Student: The site on this winged helix-turn-helix transcriptional regulator from Hoeflea is mostly helical, and it mixes arginines and glutamates with nonpolar side chains and exposed backbone. How can a nanobody cover the greasy parts while satisfying the polar ones?

The target is: MAGPPIAETLTALIGDRAYLALVEHYGGTRLYVPRSAGLSDLPGQIGEAAAGKLASAYGGEYIKVPLDRERRASHYRNNRLSNAEIARRLGITESGVERLFKRVRKAADDDQLSLL

The starting nanobody is: QVQLVESGGGLVQPRGSLRLSCAASGFTFRILTMSWYRQAPGKEREMVSTITVLAGIINYSDSVKGRFTISRDNAKNTVYLHMNSLKPEDTAVYYCNAKDRQNSPWGQGTQVTVSS

Predicted starting complex, target first:
Amino acid sequence: MAGPPIAETLTALIGDRAYLALVEHYGGTRLYVPRSAGLSDLPGQIGEAAAGKLASAYGGEYIKVPLDRERRASHYRNNRLSNAEIARRLGITESGVERLFKRVRKAADDDQLSLL
Amino acid sequence: QVQLVESGGGLVQPRGSLRLSCAASGFTFRILTMSWYRQAPGKEREMVSTITVLAGIINYSDSVKGRFTISRDNAKNTVYLHMNSLKPEDTAVYYCNAKDRQNSPWGQGTQVTVSS
């Protein structure tokens, strides 16, 4: 049974701010979720409430944390980081950042066209 | 490499206040979370407060909630710990920690002494 993408599921579970923190710390890795949030670093990394929700939903399991460069890049731009700063944080080139935002703009344009 | 320098410790009377500072230098763009820990003589080092750099998620230990406030100045790469209503039990060496994905460097610590 196909469910929503893991990124959407995690965002709905823990909220946008905590999800961003999760992908910044663990993006592109497998994360073991302890059954008790208090037995891990997660509360300090994503917040106590979010860590508790993650433990309730996935305690005792590994989750594959999305890399989610597009959402991270958008967050960094909303905080007024330059392309150079975004590139350093994502571990890609400035050209890579430019191509990433070009893809984001194209997706937004396609969504707008579908509404017409 | 990230280097951390704490300052602002000292001797203070009970119910007094202090502000600790931790200045980060080096590859600061890699830092995801900055934290304050403390260690009293004969005790294990314990978490006091954490703040995530961009998401701004803040946690406090139960022992300091309502009395201490963590904040961060992004332009100066500096985190602060505003300590109010100090108690003799708060006497400790206070350490700054910065965490990226791979490393968790510590500062040298600053002594806080609350005398009766």

Tutor: Bear in mind that all the structures and binding effects here are computed, not measured, and may be mistaken. Numbering runs sequentially along each chain. Each step mutates the current lead, initially the starting nanobody, and is judged against it.

Student: The nanobody's Ile31, in CDR1, only grazes the target's Arg89. With I31H, would you predict a stronger or weaker binder?

Tutor: Weaker, and the variant has no reliable pose. So slight a contact doesn't explain that; perhaps isoleucine helps shape the loop.

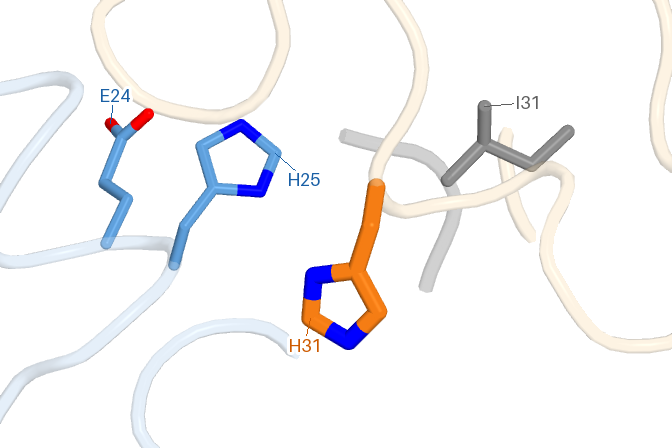
I31H near the target's Glu24 and His25, with the old side chain in gray, the new one in orange and target residues in blue. Here and below, any dashes link polar atoms that lie close in one sampled model; the text counts only contacts that most of the models share.

Student: Phe29, also in CDR1, rests against the target's Arg88. Up, down or flat: predicted binding after F29E?

Tutor: Down, with no trustworthy placement. Glutamate could in principle pair with arginine, but the ring's broad face probably offers packing that a charge can't replace.

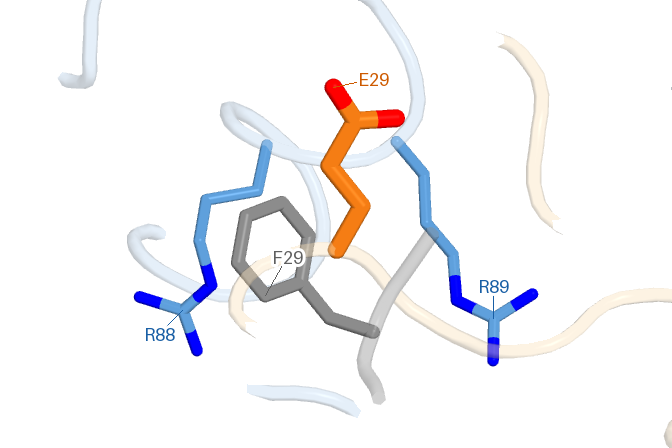
F29E with the target's Arg88 and Arg89.

Student: Arg101, in CDR3, hydrogen-bonds to the target's backbone at Val23, Glu24 and Gly27 and lies against His25 and Gly27, though the like-charged Arg72 is close. Does R101H improve modelled recognition?

Tutor: No, it worsens, and the pose is uncertain. Histidine would ease the repulsion, but likely lacks the reach and hydrogen-bond donors to serve that backbone.

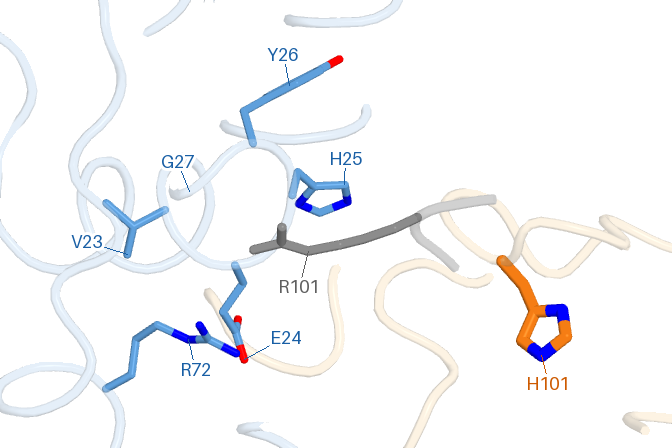
R101H laid onto the earlier design's pose, with target residues Val23 to Gly27 and Arg72.

Student: Ala55, in CDR2, makes a backbone hydrogen bond to the target's Arg17. Is A55I expected to bind more strongly or more weakly?

Tutor: Much more strongly, by prediction, and it becomes the current lead. Ile55 keeps that bond and packs against the target's Arg17, Leu20, Ala21 and Glu24. Its branched side chain apparently covers a stretch of helix that alanine leaves bare.

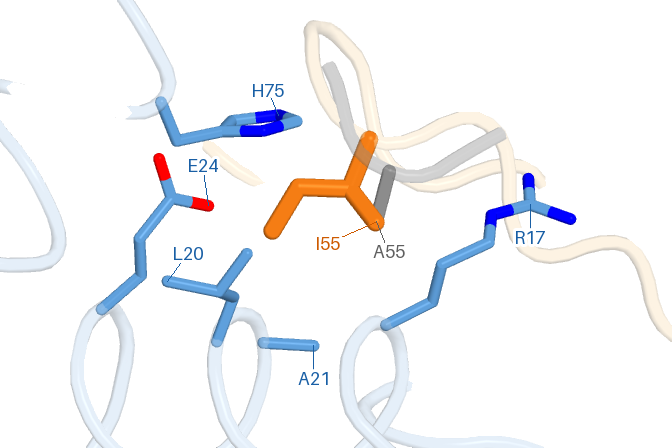
A55I with the target's Arg17, Leu20, Ala21 and Glu24.

Student: In this lead, Arg101 bonds to the target's backbone at Val23, Glu24, His25 and Gly27, still near Arg72. Where does computed binding go after R101N?

Tutor: Down. Asn101 merely brushes the target's Glu24 and His25, and the nanobody's Asn59 loses its bond to the backbone of target Pro43. Like histidine, asparagine seems too short to do arginine's job.

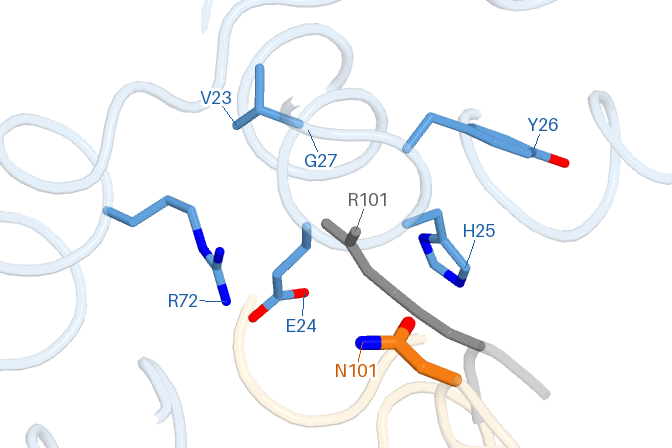
R101N with target residues Val23 to Gly27 and Arg72.

Student: Thr33, in CDR1, hydrogen-bonds to the target's His25. Does T33Q improve predicted recognition?

Tutor: No, it is about unchanged, so the lead stands. Gln33 bonds to the backbone of target Gly44 instead, while Asn59 again loses its bond to Pro43. The gains and losses may roughly cancel.

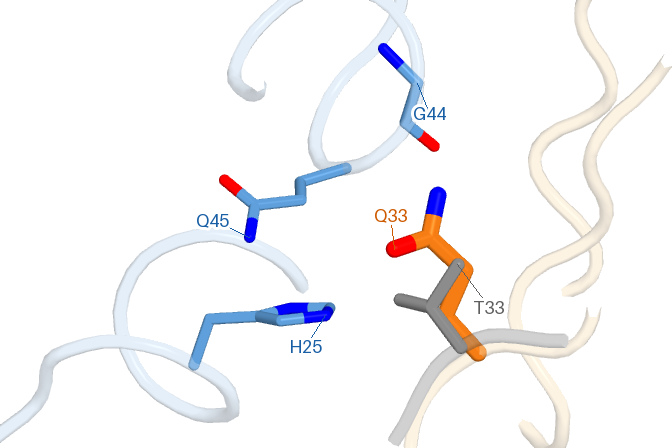
T33Q with the target's His25, Gly44 and Gln45.

Student: T33V replaces the hydroxyl available for that His25 bond with a methyl. Stronger or weaker in the model?

Tutor: Neither; it is comparable, and threonine stays. Val33 only skims the target's His25, Gly44 and Gln45, which suggests the hydrogen bond contributes little.

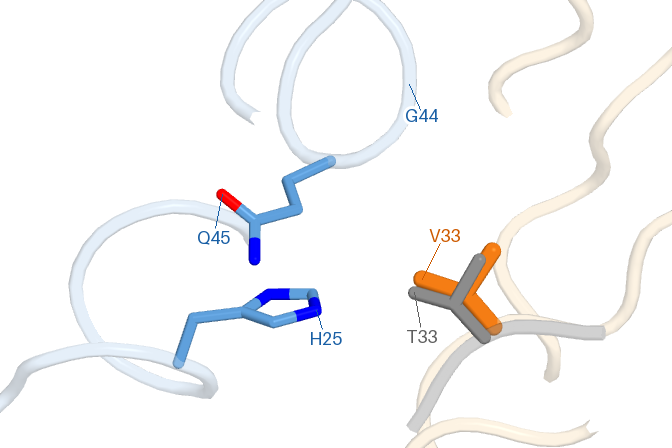
T33V with the target's His25, Gly44 and Gln45.

Student: Ile55 bonds through its backbone to the target's Arg17 and covers Arg17, Leu20, Ala21 and Glu24. Is predicted binding up, down or flat after I55R?

Tutor: Far down, with no dependable pose. Although Glu24 offers an opposite charge, a long cation probably fits poorly over a largely nonpolar patch beside Arg17.

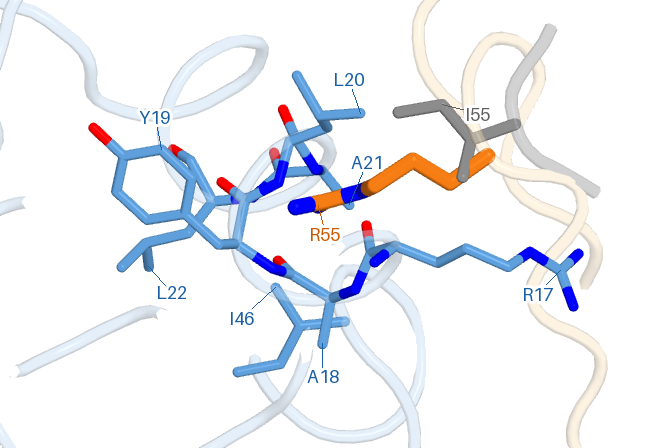
I55R laid onto the earlier design's pose, with target residues Arg17 to Leu22 and Ile46.

Student: Phe29 still leans on the target's Arg88. Should we expect better recognition from F29S?

Tutor: No, far worse, and the complex can't be placed with confidence. Serine gives up nearly all the ring's surface, which presumably supports the Arg88 contact or the loop itself.

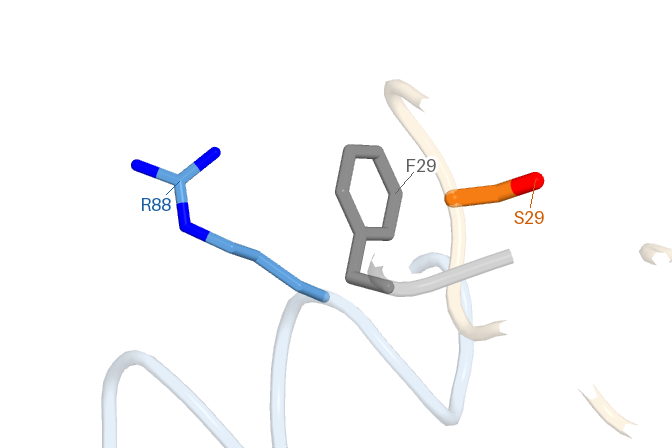
F29S laid onto the earlier design's pose, with the target's Arg88.

Student: T33P puts proline where threonine bonds to the target's His25. Would you predict a stronger or weaker binder?

Tutor: Much weaker, with no credible pose. Valine can't make that bond either and is tolerated, so the likelier trouble is that proline restricts the backbone and removes its amide hydrogen.

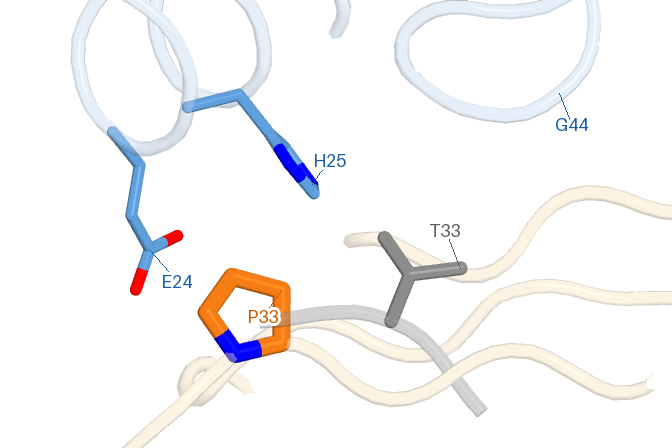
T33P with the target's Glu24, His25 and Gly44.

Student: F29Y adds a hydroxyl to the ring that meets the target's Arg88. Which way does modelled binding move?

Tutor: Sharply down, and the pose is unresolved. The contacts don't explain it. Since glutamate and serine also fare badly, this position may need a ring that is entirely nonpolar.

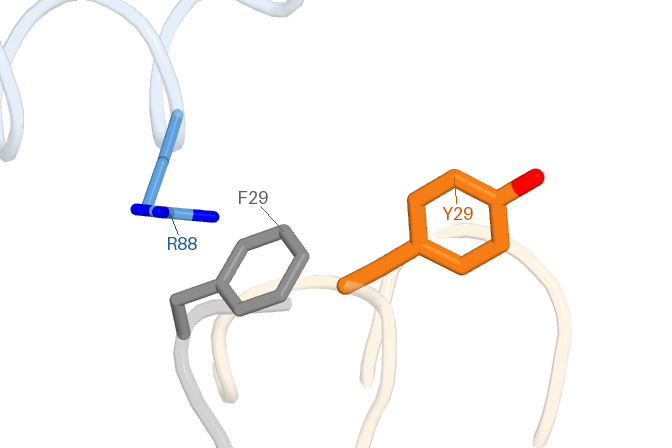
F29Y laid onto the earlier design's pose, with the target's Arg88.

Student: Val53, in CDR2, has only a glancing contact with the target's Arg89. Does V53A improve computed recognition?

Tutor: No, it worsens greatly, leaving no reliable pose. That contact is too small to account for it; valine may instead brace the loop that carries positions 54 and 55.

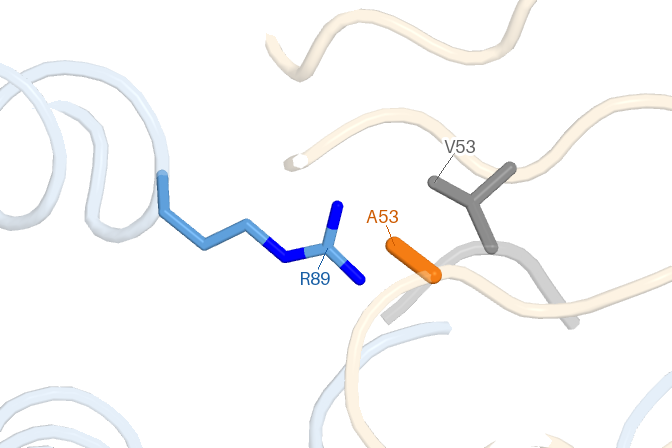
V53A with the target's Arg89.

Student: Its neighbour Thr52 packs against the target's Gln45. Is T52I predicted to be stronger or weaker?

Tutor: Far weaker, and its placement is doubtful. Isoleucine adds bulk and removes a hydroxyl, and either could upset a snug, partly polar spot.

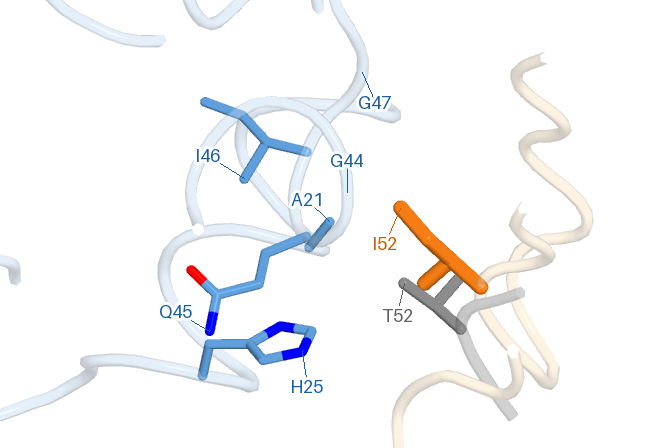
T52I with the target's Ala21, His25 and Gly44 to Gly47.

Student: I55Y sets an aromatic ring where isoleucine covers the target's Arg17, Leu20, Ala21 and Glu24. Is expected binding up, down or flat?

Tutor: Steeply down, again without a trustworthy pose. Taken with arginine, this suggests the patch has limited room.

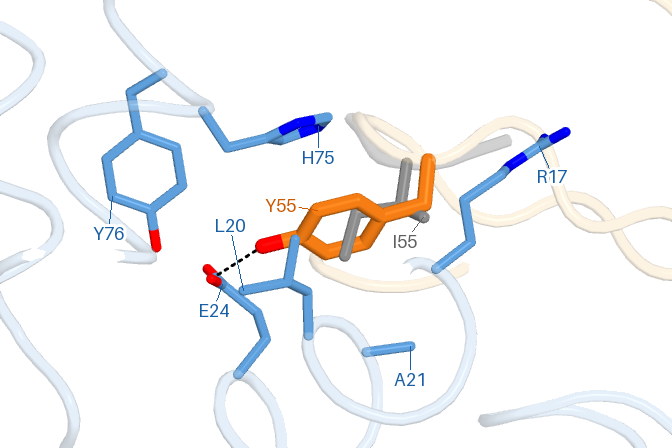
I55Y with the target's Arg17, Leu20, Ala21, Glu24, His75 and Tyr76.

Student: And with I55T over those same target residues, does predicted recognition improve?

Tutor: No, it stays about level, and isoleucine is retained. Thr55 keeps the Arg17 bond and the packing on Arg17, Leu20 and Ala21, but not Glu24. The nanobody's Leu54 gains a backbone bond to target His75 and leaves Leu81, while Asn59 loses its Pro43 bond. Threonine branches as isoleucine does, so compact shape may matter more than being purely nonpolar.

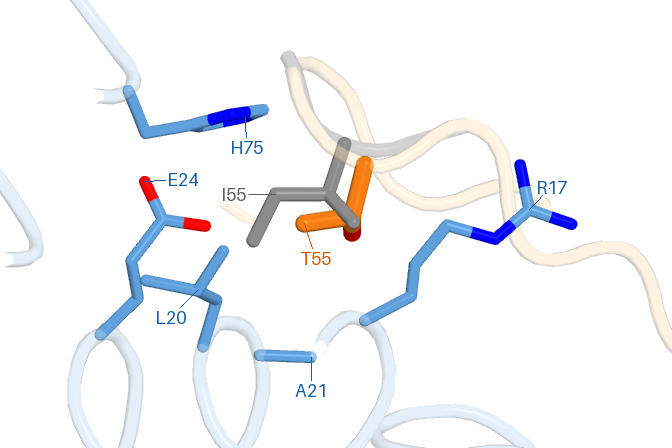
I55T with the target's Arg17, Leu20, Ala21, Glu24 and His75.

Student: In the lead, Leu54 of CDR2 sits against the target's Tyr76, Leu81 and Arg89. Would L54M be modelled as a stronger or weaker binder?

Tutor: Stronger in the model, so A55I/L54M is now the current lead. Met54 keeps that packing and adds a backbone hydrogen bond to the target's His75. Its flexible chain may let the loop make that bond without releasing Leu81, which leucine does release in the I55T variant.

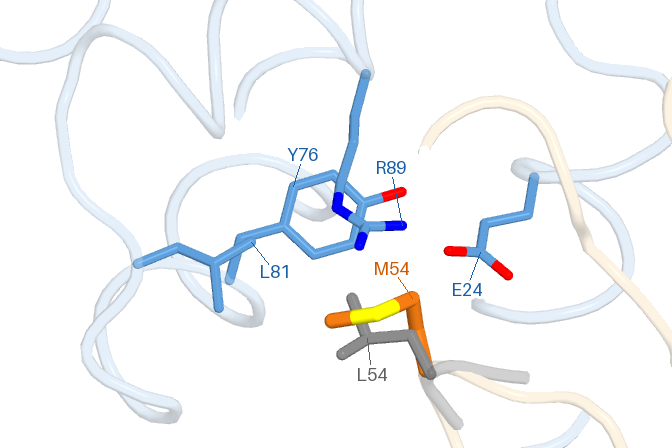
L54M with the target's Glu24, Tyr76, Leu81 and Arg89.

Student: In this lead, Asn59 of CDR2 makes just faint contact with the target's Pro43, Gly44 and Glu48. Up, down or flat: predicted binding after N59H?

Tutor: Up, and the mutation is carried forward. His59 packs against Pro43 and Gly44, its flat ring plausibly covering that surface better than a small amide. The nanobody's Thr33 loses its hydrogen bond to target His25, which fits the earlier sign that this bond is dispensable.

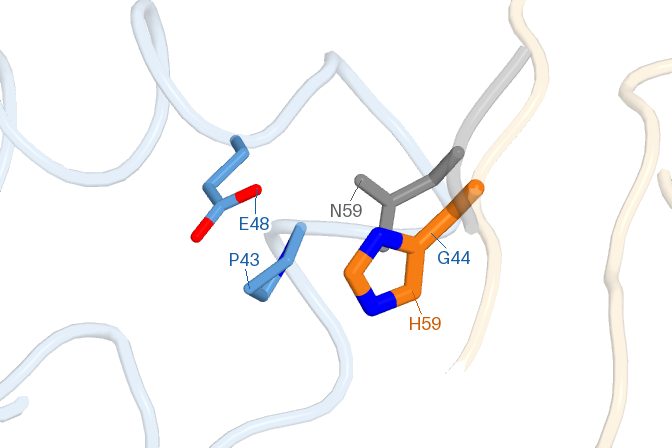
N59H with the target's Pro43, Gly44 and Glu48.

Student: Which design comes out best overall?

Tutor: The one carrying L54M/A55I/N59H, all in CDR2. It is predicted to bind far better than the start, with a confidently modelled interface.

Its sequence is: QVQLVESGGGLVQPRGSLRLSCAASGFTFRILTMSWYRQAPGKEREMVSTITVMIGIIHYSDSVKGRFTISRDNAKNTVYLHMNSLKPEDTAVYYCNAKDRQNSPWGQGTQVTVSS

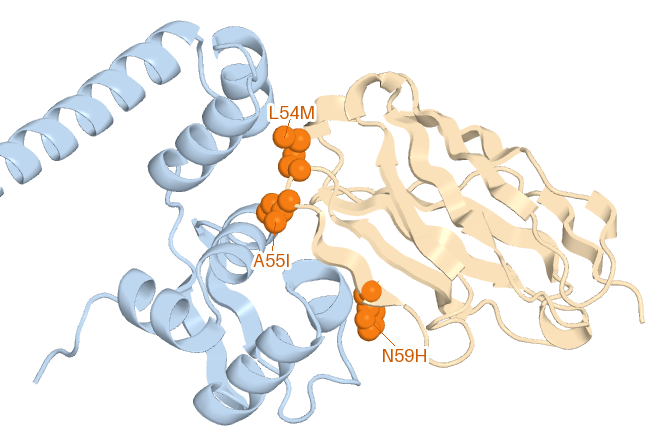
The whole final complex, with the target in pale blue, the nanobody in pale orange and the side chains that differ from the start as orange spheres.

Student: So what does this target want from a binder?

Tutor: The predictions favor close-fitting packing from CDR2, supported by backbone hydrogen bonds. Position 55 suits a compact branched side chain, isoleucine or threonine, over the target's Leu20 and Ala21, with the backbone at 55 and 56 bonding to Arg17. Position 54 suits flexible, nonpolar methionine against the target's Tyr76, Leu81 and Arg89, and position 59 suits a histidine ring on Pro43 and Gly44.

Outside CDR2, they favor Phe29 against the target's Arg88, and Arg101 reaching the target's backbone from Val23 to Gly27 despite the nearby Arg72. The final model also pairs the nanobody's framework Lys65 with target Glu48, though no mutation tests this. Position 33 accepts threonine, valine or glutamine.

The predictions argue against arginine or tyrosine at 55, polar replacements at 29, shorter side chains at 101 and proline at 33. They also favor keeping the nanobody's Ile31, Thr52 and Val53: their contacts look modest, yet the substitution tried at each lowers predicted binding.